Scientist: We have a 68-residue minibinder and its target, a CheW-like domain-containing protein from Sedimenticola sp.

Target: MTQANEIRAVLIPINSGLLLLPNASVAEIVGYLEPEGQVNSPDWLLGMVSWRGQEVPLVCFDSLIGKPPEKRGVRARIAICNAIGKNPPRPYIAMLAQSIPRLARVTEEVIEADPEPQELGEAVIEQVLVKGENAWIPDFDKVEPLVEMALSQTDG

Starting binder: MSESEEDLSEEERRRREARRFFNKLPEPFREYILKVLIKFGVSEEKLEKMDNGEKALYTMKVLNNANQ

Backbone model:
Amino acid sequence: MTQANEIRAVLIPINSGLLLLPNASVAEIVGYLEPEGQVNSPDWLLGMVSWRGQEVPLVCFDSLIGKPPEKRGVRARIAICNAIGKNPPRPYIAMLAQSIPRLARVTEEVIEADPEPQELGEAVIEQVLVKGENAWIPDFDKVEPLVEMALSQTDG
Amino acid sequence: MSESEEDLSEEERRRREARRFFNKLPEPFREYILKVLIKFGVSEEKLEKMDNGEKALYTMKVLNNANQ
């Protein structure tokens, strides 16, 4: 049954706030998997994780936007997200979650633009309030090239 | 007379509700949703030809049914 007045979404907890994605953008939520680190990679690219026989880059979004990361606790999860590029070289990007992501029904009554947005850089396309909680919409058009650039700069 | 008023009213109501909702989303979130539609195979050319009501209903159909 298609609902005409809501978007089903996922709220992904990170240390500095919440990420908001349409539920369709999240392929799977899995338990924390230790990434294979990349030599000379930036702090926000934790490495590659193996998921369903594919290597998926794991991003710490806190670090990507210049915020202090939190050490991984026992509650950490990984959100495997679909890349949105037309022909992306990697179909998935994983986001580190501080705890279990939550499902949310986004209606016009529960979402509004944040009247006092922070300076979070280009990796956040919009800052919103969802039922009064601050949430940030990641800009995958910016994140995807950053990931590819970081991966292409292997150790020399 | 091609269609009953009740049948058209239900589909038209859903389309109008979807359009109202979609137009009230913050614009950057709306744009992100449209990019997700492109990921699921909708061409940018097709989206440019859709009005906001068509985009909204198609978005709800695709996004809310893509993940159970």

How does the binder sit?

Colleague: The prediction cannot place it reliably, so it has no contacts to trust. All the structures and binding effects we discuss are computed, not measured in a laboratory.

Scientist: Each step alters the best binder so far, the incumbent. What about N64W, in helix 4, where the asparagine has no established partner?

Colleague: It comes out behind in the prediction. The binder still has no settled position, so contacts cannot explain why the bulky tryptophan does worse.

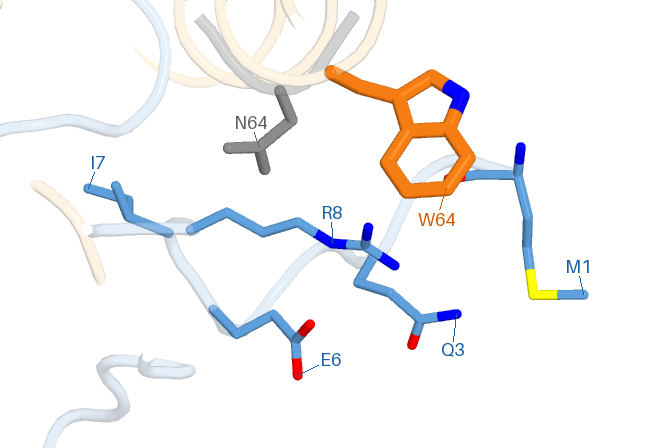
N64W near target M1, Q3, E6, I7 and R8, with the old side chain gray, the new one orange and target residues blue. Dashes in these pictures mark polar contacts in a single prediction; the text follows the consensus of the predictions, so the two can differ.

Scientist: And K61H, in the same helix, also without a known partner?

Colleague: Predicted affinity stays about level. Trading a positive charge for a mostly neutral ring leaves the placement uncertain, and the start remains the incumbent.

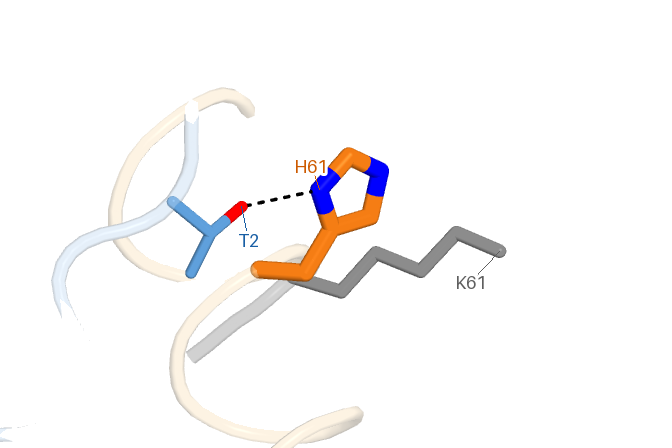
K61H shown with target T2.

Scientist: F21M/K24D/P26A/N67D changes two residues in helix 1 and two in loops, none with defined contacts. How does it fare?

Colleague: It is expected to reduce affinity. It removes an aromatic ring and a proline and adds negative charge, but with no clear binding mode I cannot assign blame.

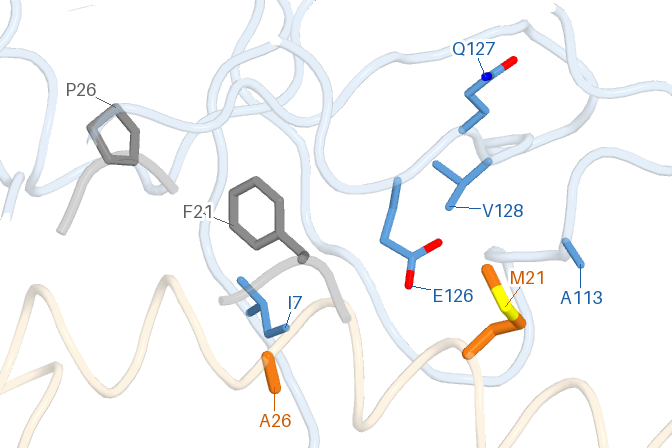
F21M and P26A with target I7, A113, E126, Q127 and V128, the old binder overlaid on the new pose.

Scientist: What about P26K alone? That proline, between helices 1 and 2, has no known partner either.

Colleague: This swap comes out behind in the prediction, again without a dependable placement. Proline restricts the backbone, so lysine may loosen a useful turn, though that is a guess.

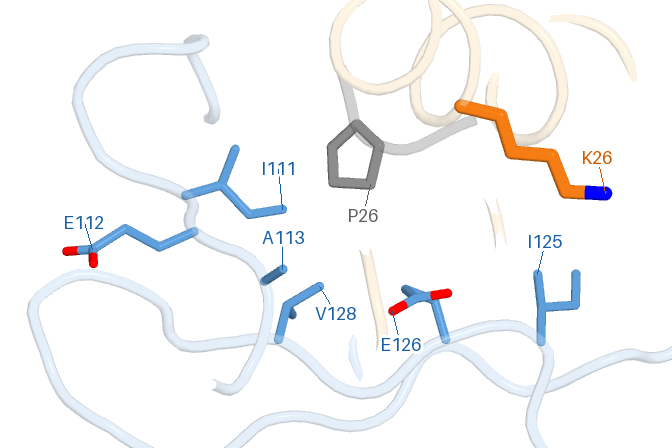
P26K beside target I111, E112, A113, I125, E126 and V128.

Scientist: R20Y puts a ring in helix 1, where the arginine has no assigned contact. What happens?

Colleague: Expected affinity hardly moves. The tyrosine lies against target E108, but that brings no clear benefit, and the swap is dropped.

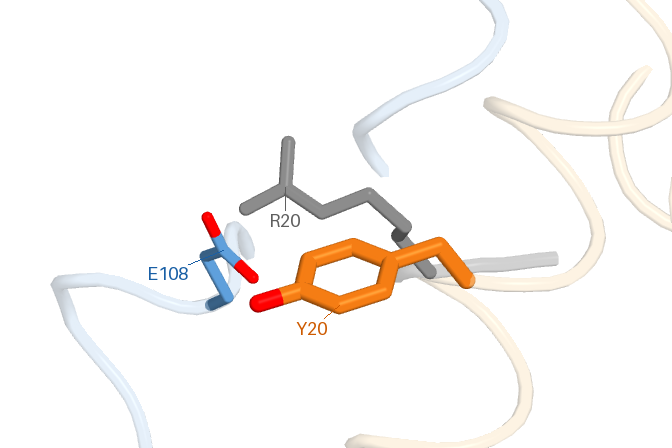
R20Y next to target E108.

Scientist: And P28Q/F40I, at two helix 2 residues whose partners are unknown?

Colleague: The prediction calls it a draw. The binder's position stays unresolved, so we learn little about either site.

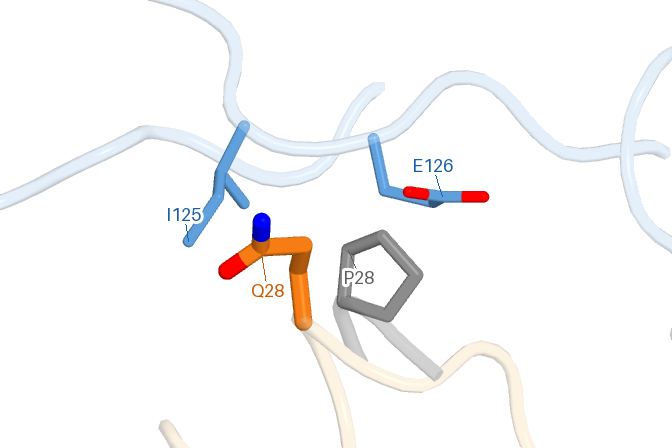
P28Q with target I125 and E126.

Scientist: K39F/M60L changes helices 2 and 4, again at residues with no established contacts. What is the outcome?

Colleague: The pair is expected to enhance affinity and becomes the incumbent. The binder now has a defined position, with F39 against target N82 and I84, and L60 grazing target N5, E6 and I7. A phenylalanine can cover isoleucine without burying a charge, which plausibly helps, but neither swap appears alone.

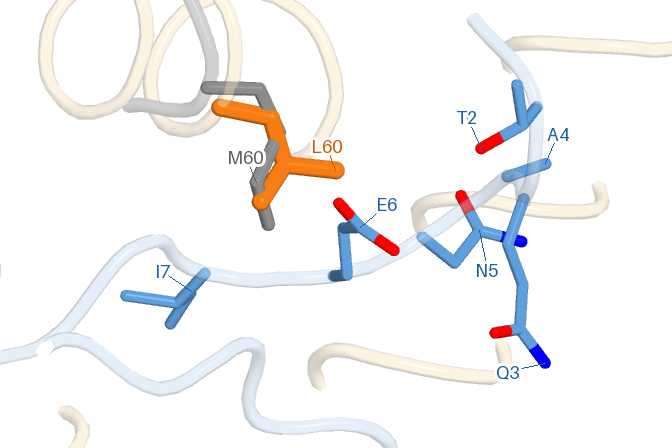
M60L alongside target residues T2 through I7.

Scientist: Binder P28, early in helix 2, now rests on target I125 and E126. What does P28G do?

Colleague: It comes out ahead in the prediction and is kept. The backbone of G28 hydrogen-bonds to target E126, and binder P26 settles onto target I111, E112 and A113. Binder R14 and E17 lose contacts with the target's N-terminus. Glycine's small size and flexibility probably let the backbone approach the target's strand. The earlier glutamine came with another swap in an unplaced binder, so it is a weak comparison.

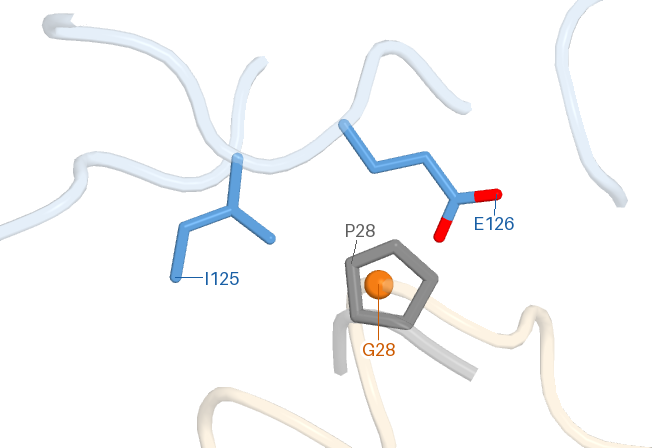
P28G at target I125 and E126.

Scientist: In helix 1, A18 only brushes target N5, while F21 lies across target N5, E6, I7, T107 and E108. What about A18L/F21Y?

Colleague: Predicted affinity is essentially unchanged, so the incumbent stays. L18 still just brushes N5. Y21 keeps the ring's packing and adds hydrogen bonds to the backbone of target I7 and V106. Binder T59 gains packing while L60 and L63 lose some. The new bonds may merely repay the cost of taking a hydroxyl out of water.

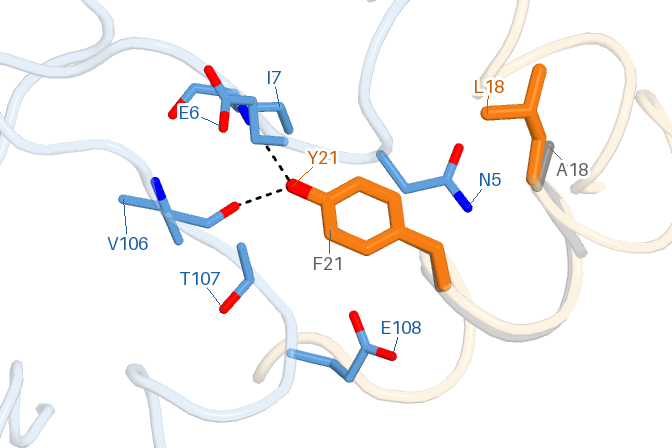
F21Y and A18L among target N5, E6, I7, V106, T107 and E108.

Scientist: Consider R13S/F21Q/P26Y/F29V. R13, in helix 1, has no lasting contact, and F21 sits as before. P26 touches target I111, E112, A113 and V128. F29, in helix 2, nestles among target I7, L20, P22, I111 and I137, its backbone bonded to target E126.

Colleague: That is expected to reduce affinity sharply, and the binder loses its defined position. Valine likely underfills the hydrophobic site, glutamine cannot supply a ring's flat surface, and tyrosine may disturb the turn. Their separate shares are unknown.

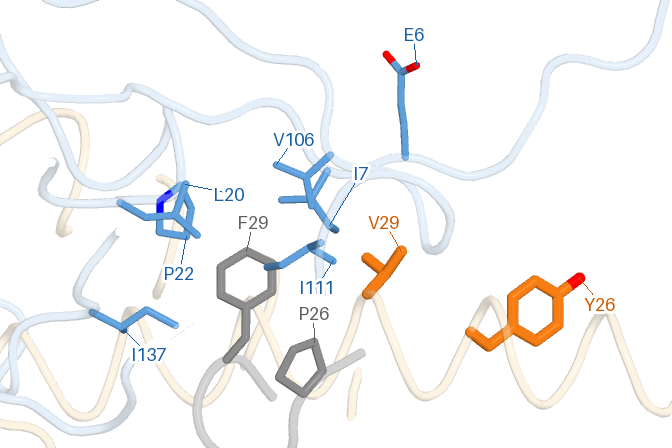
F29V and P26Y overlaid on the earlier design's pose, with target E6, I7, L20, P22, V106, I111 and I137.

Scientist: A56, in helix 4, makes no consistent contact with the target. How does A56Q do?

Colleague: It is expected to enhance affinity, giving a new incumbent. Q56 hydrogen-bonds to the backbone of target A4 and E6. Binder R14 and E17 also engage the target's N-terminal loop, although L60 and L63 give up some packing. Glutamine seems to have the reach and the amide needed to hold exposed backbone, which alanine lacks.

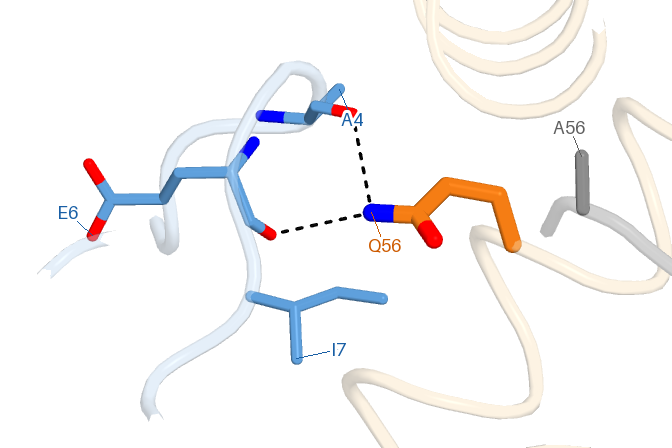
A56Q with target A4, E6 and I7.

Scientist: Take A18L/F21I/Y32E/E44I. A18 grazes target A4, and F21 covers target N5 through I7, V106 and T107. Y32, in helix 2, packs against target L21, P22, I84, I125, I137 and F140 and hydrogen-bonds to target S25. E44, in helix 3, just reaches target K86.

Colleague: This comes out far behind in the prediction, with no reliable placement left. I suspect Y32E, since it puts a charge in a largely hydrophobic pocket, but the ring at binder position 21 goes too, and nothing here separates the swaps.

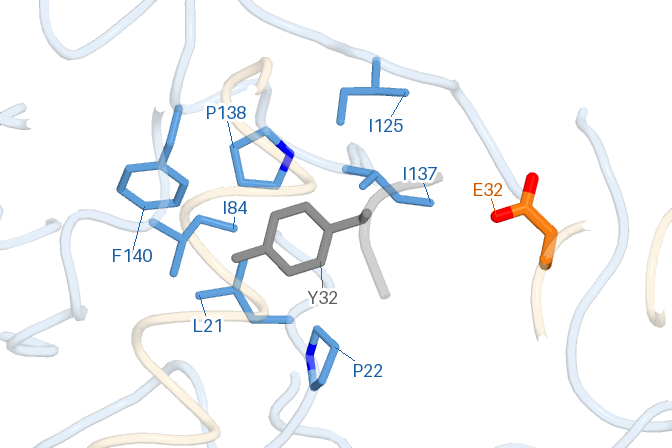
Y32E superimposed on the earlier design's pose, with target L21, P22, I84, I125, I137, P138 and F140.

Scientist: What about E27K/F40Y/T59I/L63E? In helix 2, E27 skims target E126 and F40 touches target A24. In helix 4, T59 rests on target I7 and L63 on target A24.

Colleague: The set comes out ahead in the prediction, and all four are carried forward. Y40 keeps its packing and hydrogen-bonds to the backbone of target A24. I59 offers target I7 a more hydrophobic partner. E63 lies against target I7 and R8 and bonds to the R8 backbone. K27 still only skims target E126, though it may ease charge repulsion. Binder Y32 gains target P138, while F29 loses target V106. Better matching of polar and nonpolar groups is a likely reason, but the credit belongs to the set.

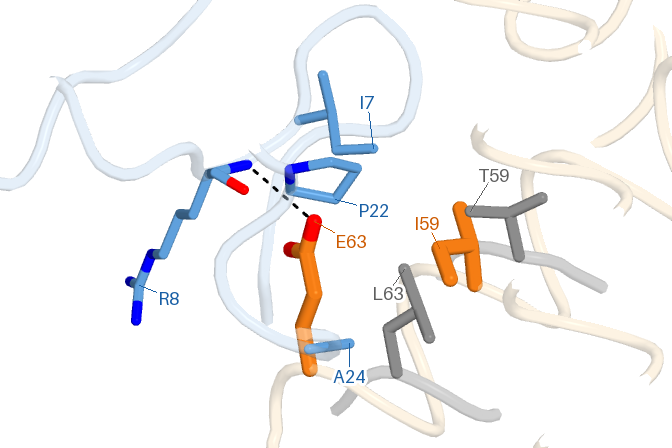
L63E and T59I with target I7, R8, P22 and A24.

Scientist: K61, in helix 4, has no persistent target partner. What does reversing its charge with K61E do?

Colleague: It ties in the prediction and is not kept. E61 finds no partner either, and binder E17 loses its hydrogen bond to target N5. As with histidine earlier, the indifference fits a position outside the interface.

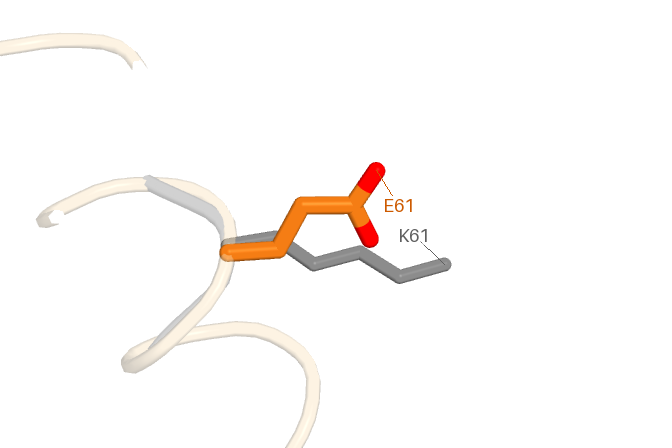
K61E, with no target residue near enough to draw.

Scientist: Consider E17F/P26A/I33Q/K35G. E17, in helix 1, packs on target A4 and N5 and bonds to N5. P26 still covers target I111 through A113 and V128. In helix 2, I33 touches target I7, and K35 forms salt bridges with target D139 and D141.

Colleague: These swaps are expected to reduce affinity greatly, and the binder can no longer be placed with confidence. They remove hydrogen-bonding, charged and nonpolar partners at once, and a mid-helix glycine may weaken the fold. Any of these could contribute.

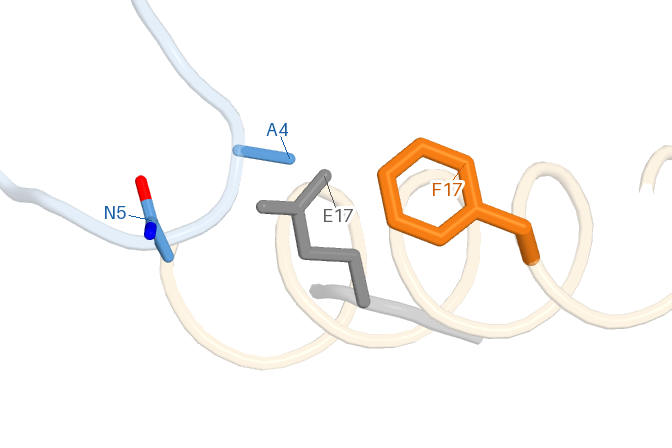
E17F laid over the earlier design's pose, with target A4 and N5.

Scientist: And E17R/F21N/Y32H/E63M? E17 and F21 hold the target's N-terminal stretch, Y32 fills its pocket beside target S25, and E63 engages target I7 and R8.

Colleague: It comes out far behind in the prediction, although the binder stays docked. R17 only grazes target T2 and N5, and N21 just brushes target E108. H32 keeps the bond to target S25 but loses target L21, I125 and P138. M63 touches target I7 and A24, without the bond to R8. Binder R14, K24 and Q56 lose polar contacts too. The combined loss suggests that keeping the S25 bond cannot make up for thinner packing and fewer anchors elsewhere.

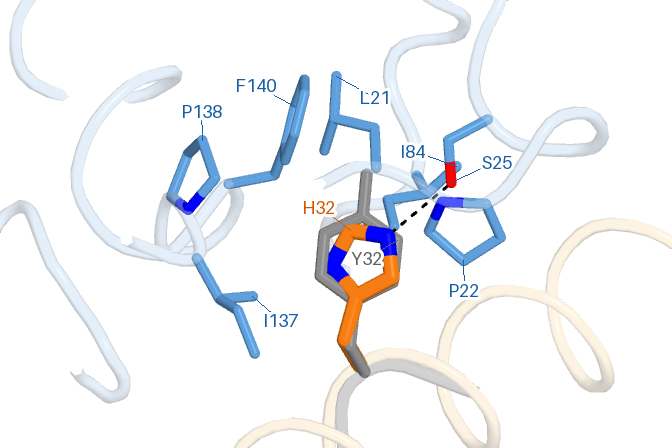
Y32H among target L21, P22, S25, I84, I137, P138 and F140.

Scientist: Which design is best overall?

Colleague: The incumbent carrying E27K/P28G/K39F/F40Y/A56Q/T59I/M60L/L63E. It comes out far ahead of the start in the prediction and has a confidently modelled interface.

Final binder: MSESEEDLSEEERRRREARRFFNKLPKGFREYILKVLIFYGVSEEKLEKMDNGEKQLYILKVENNANQ

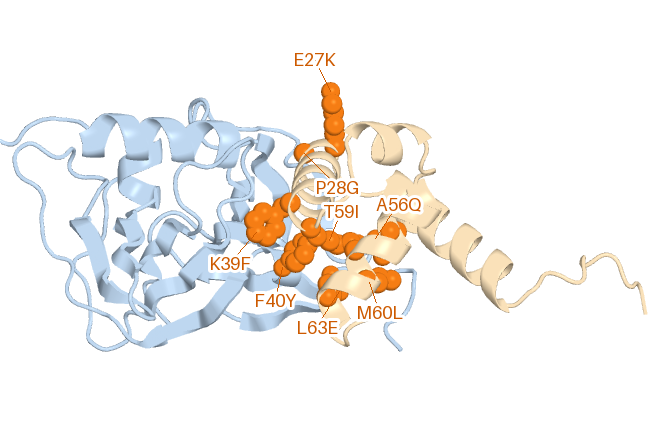
The whole final complex, with the target pale blue, the binder pale orange and side chains that differ from the start as orange spheres.

Scientist: What does this target want from a binder?

Colleague: The predictions favor a core of large aromatic side chains: binder F21 over target N5 through I7, F29 among target I7, L20, I111 and I137, Y32 in the pocket by target L21, P22 and F140, and F39 on target I84. Binder I33 and I59 add nonpolar cover for target I7. Around the turn, they favor proline at binder position 26 and glycine at 28, close to target E126.

At the rim, they favor side chains that reach the target's backbone, such as binder Q56, and with less direct evidence R14, Y40 and E63. Binder E17 and N64 also hydrogen-bond to the target's N-terminal loop, while binder K24, K35 and E44 pair with target E108, D139 and D141, and K86, respectively.

They argue against tryptophan at binder position 64, lysine at 26, and combinations that strip rim contacts or put smaller or charged residues in the aromatic core. Those combinations involve several swaps each, so they identify regions to protect more firmly than individual residues.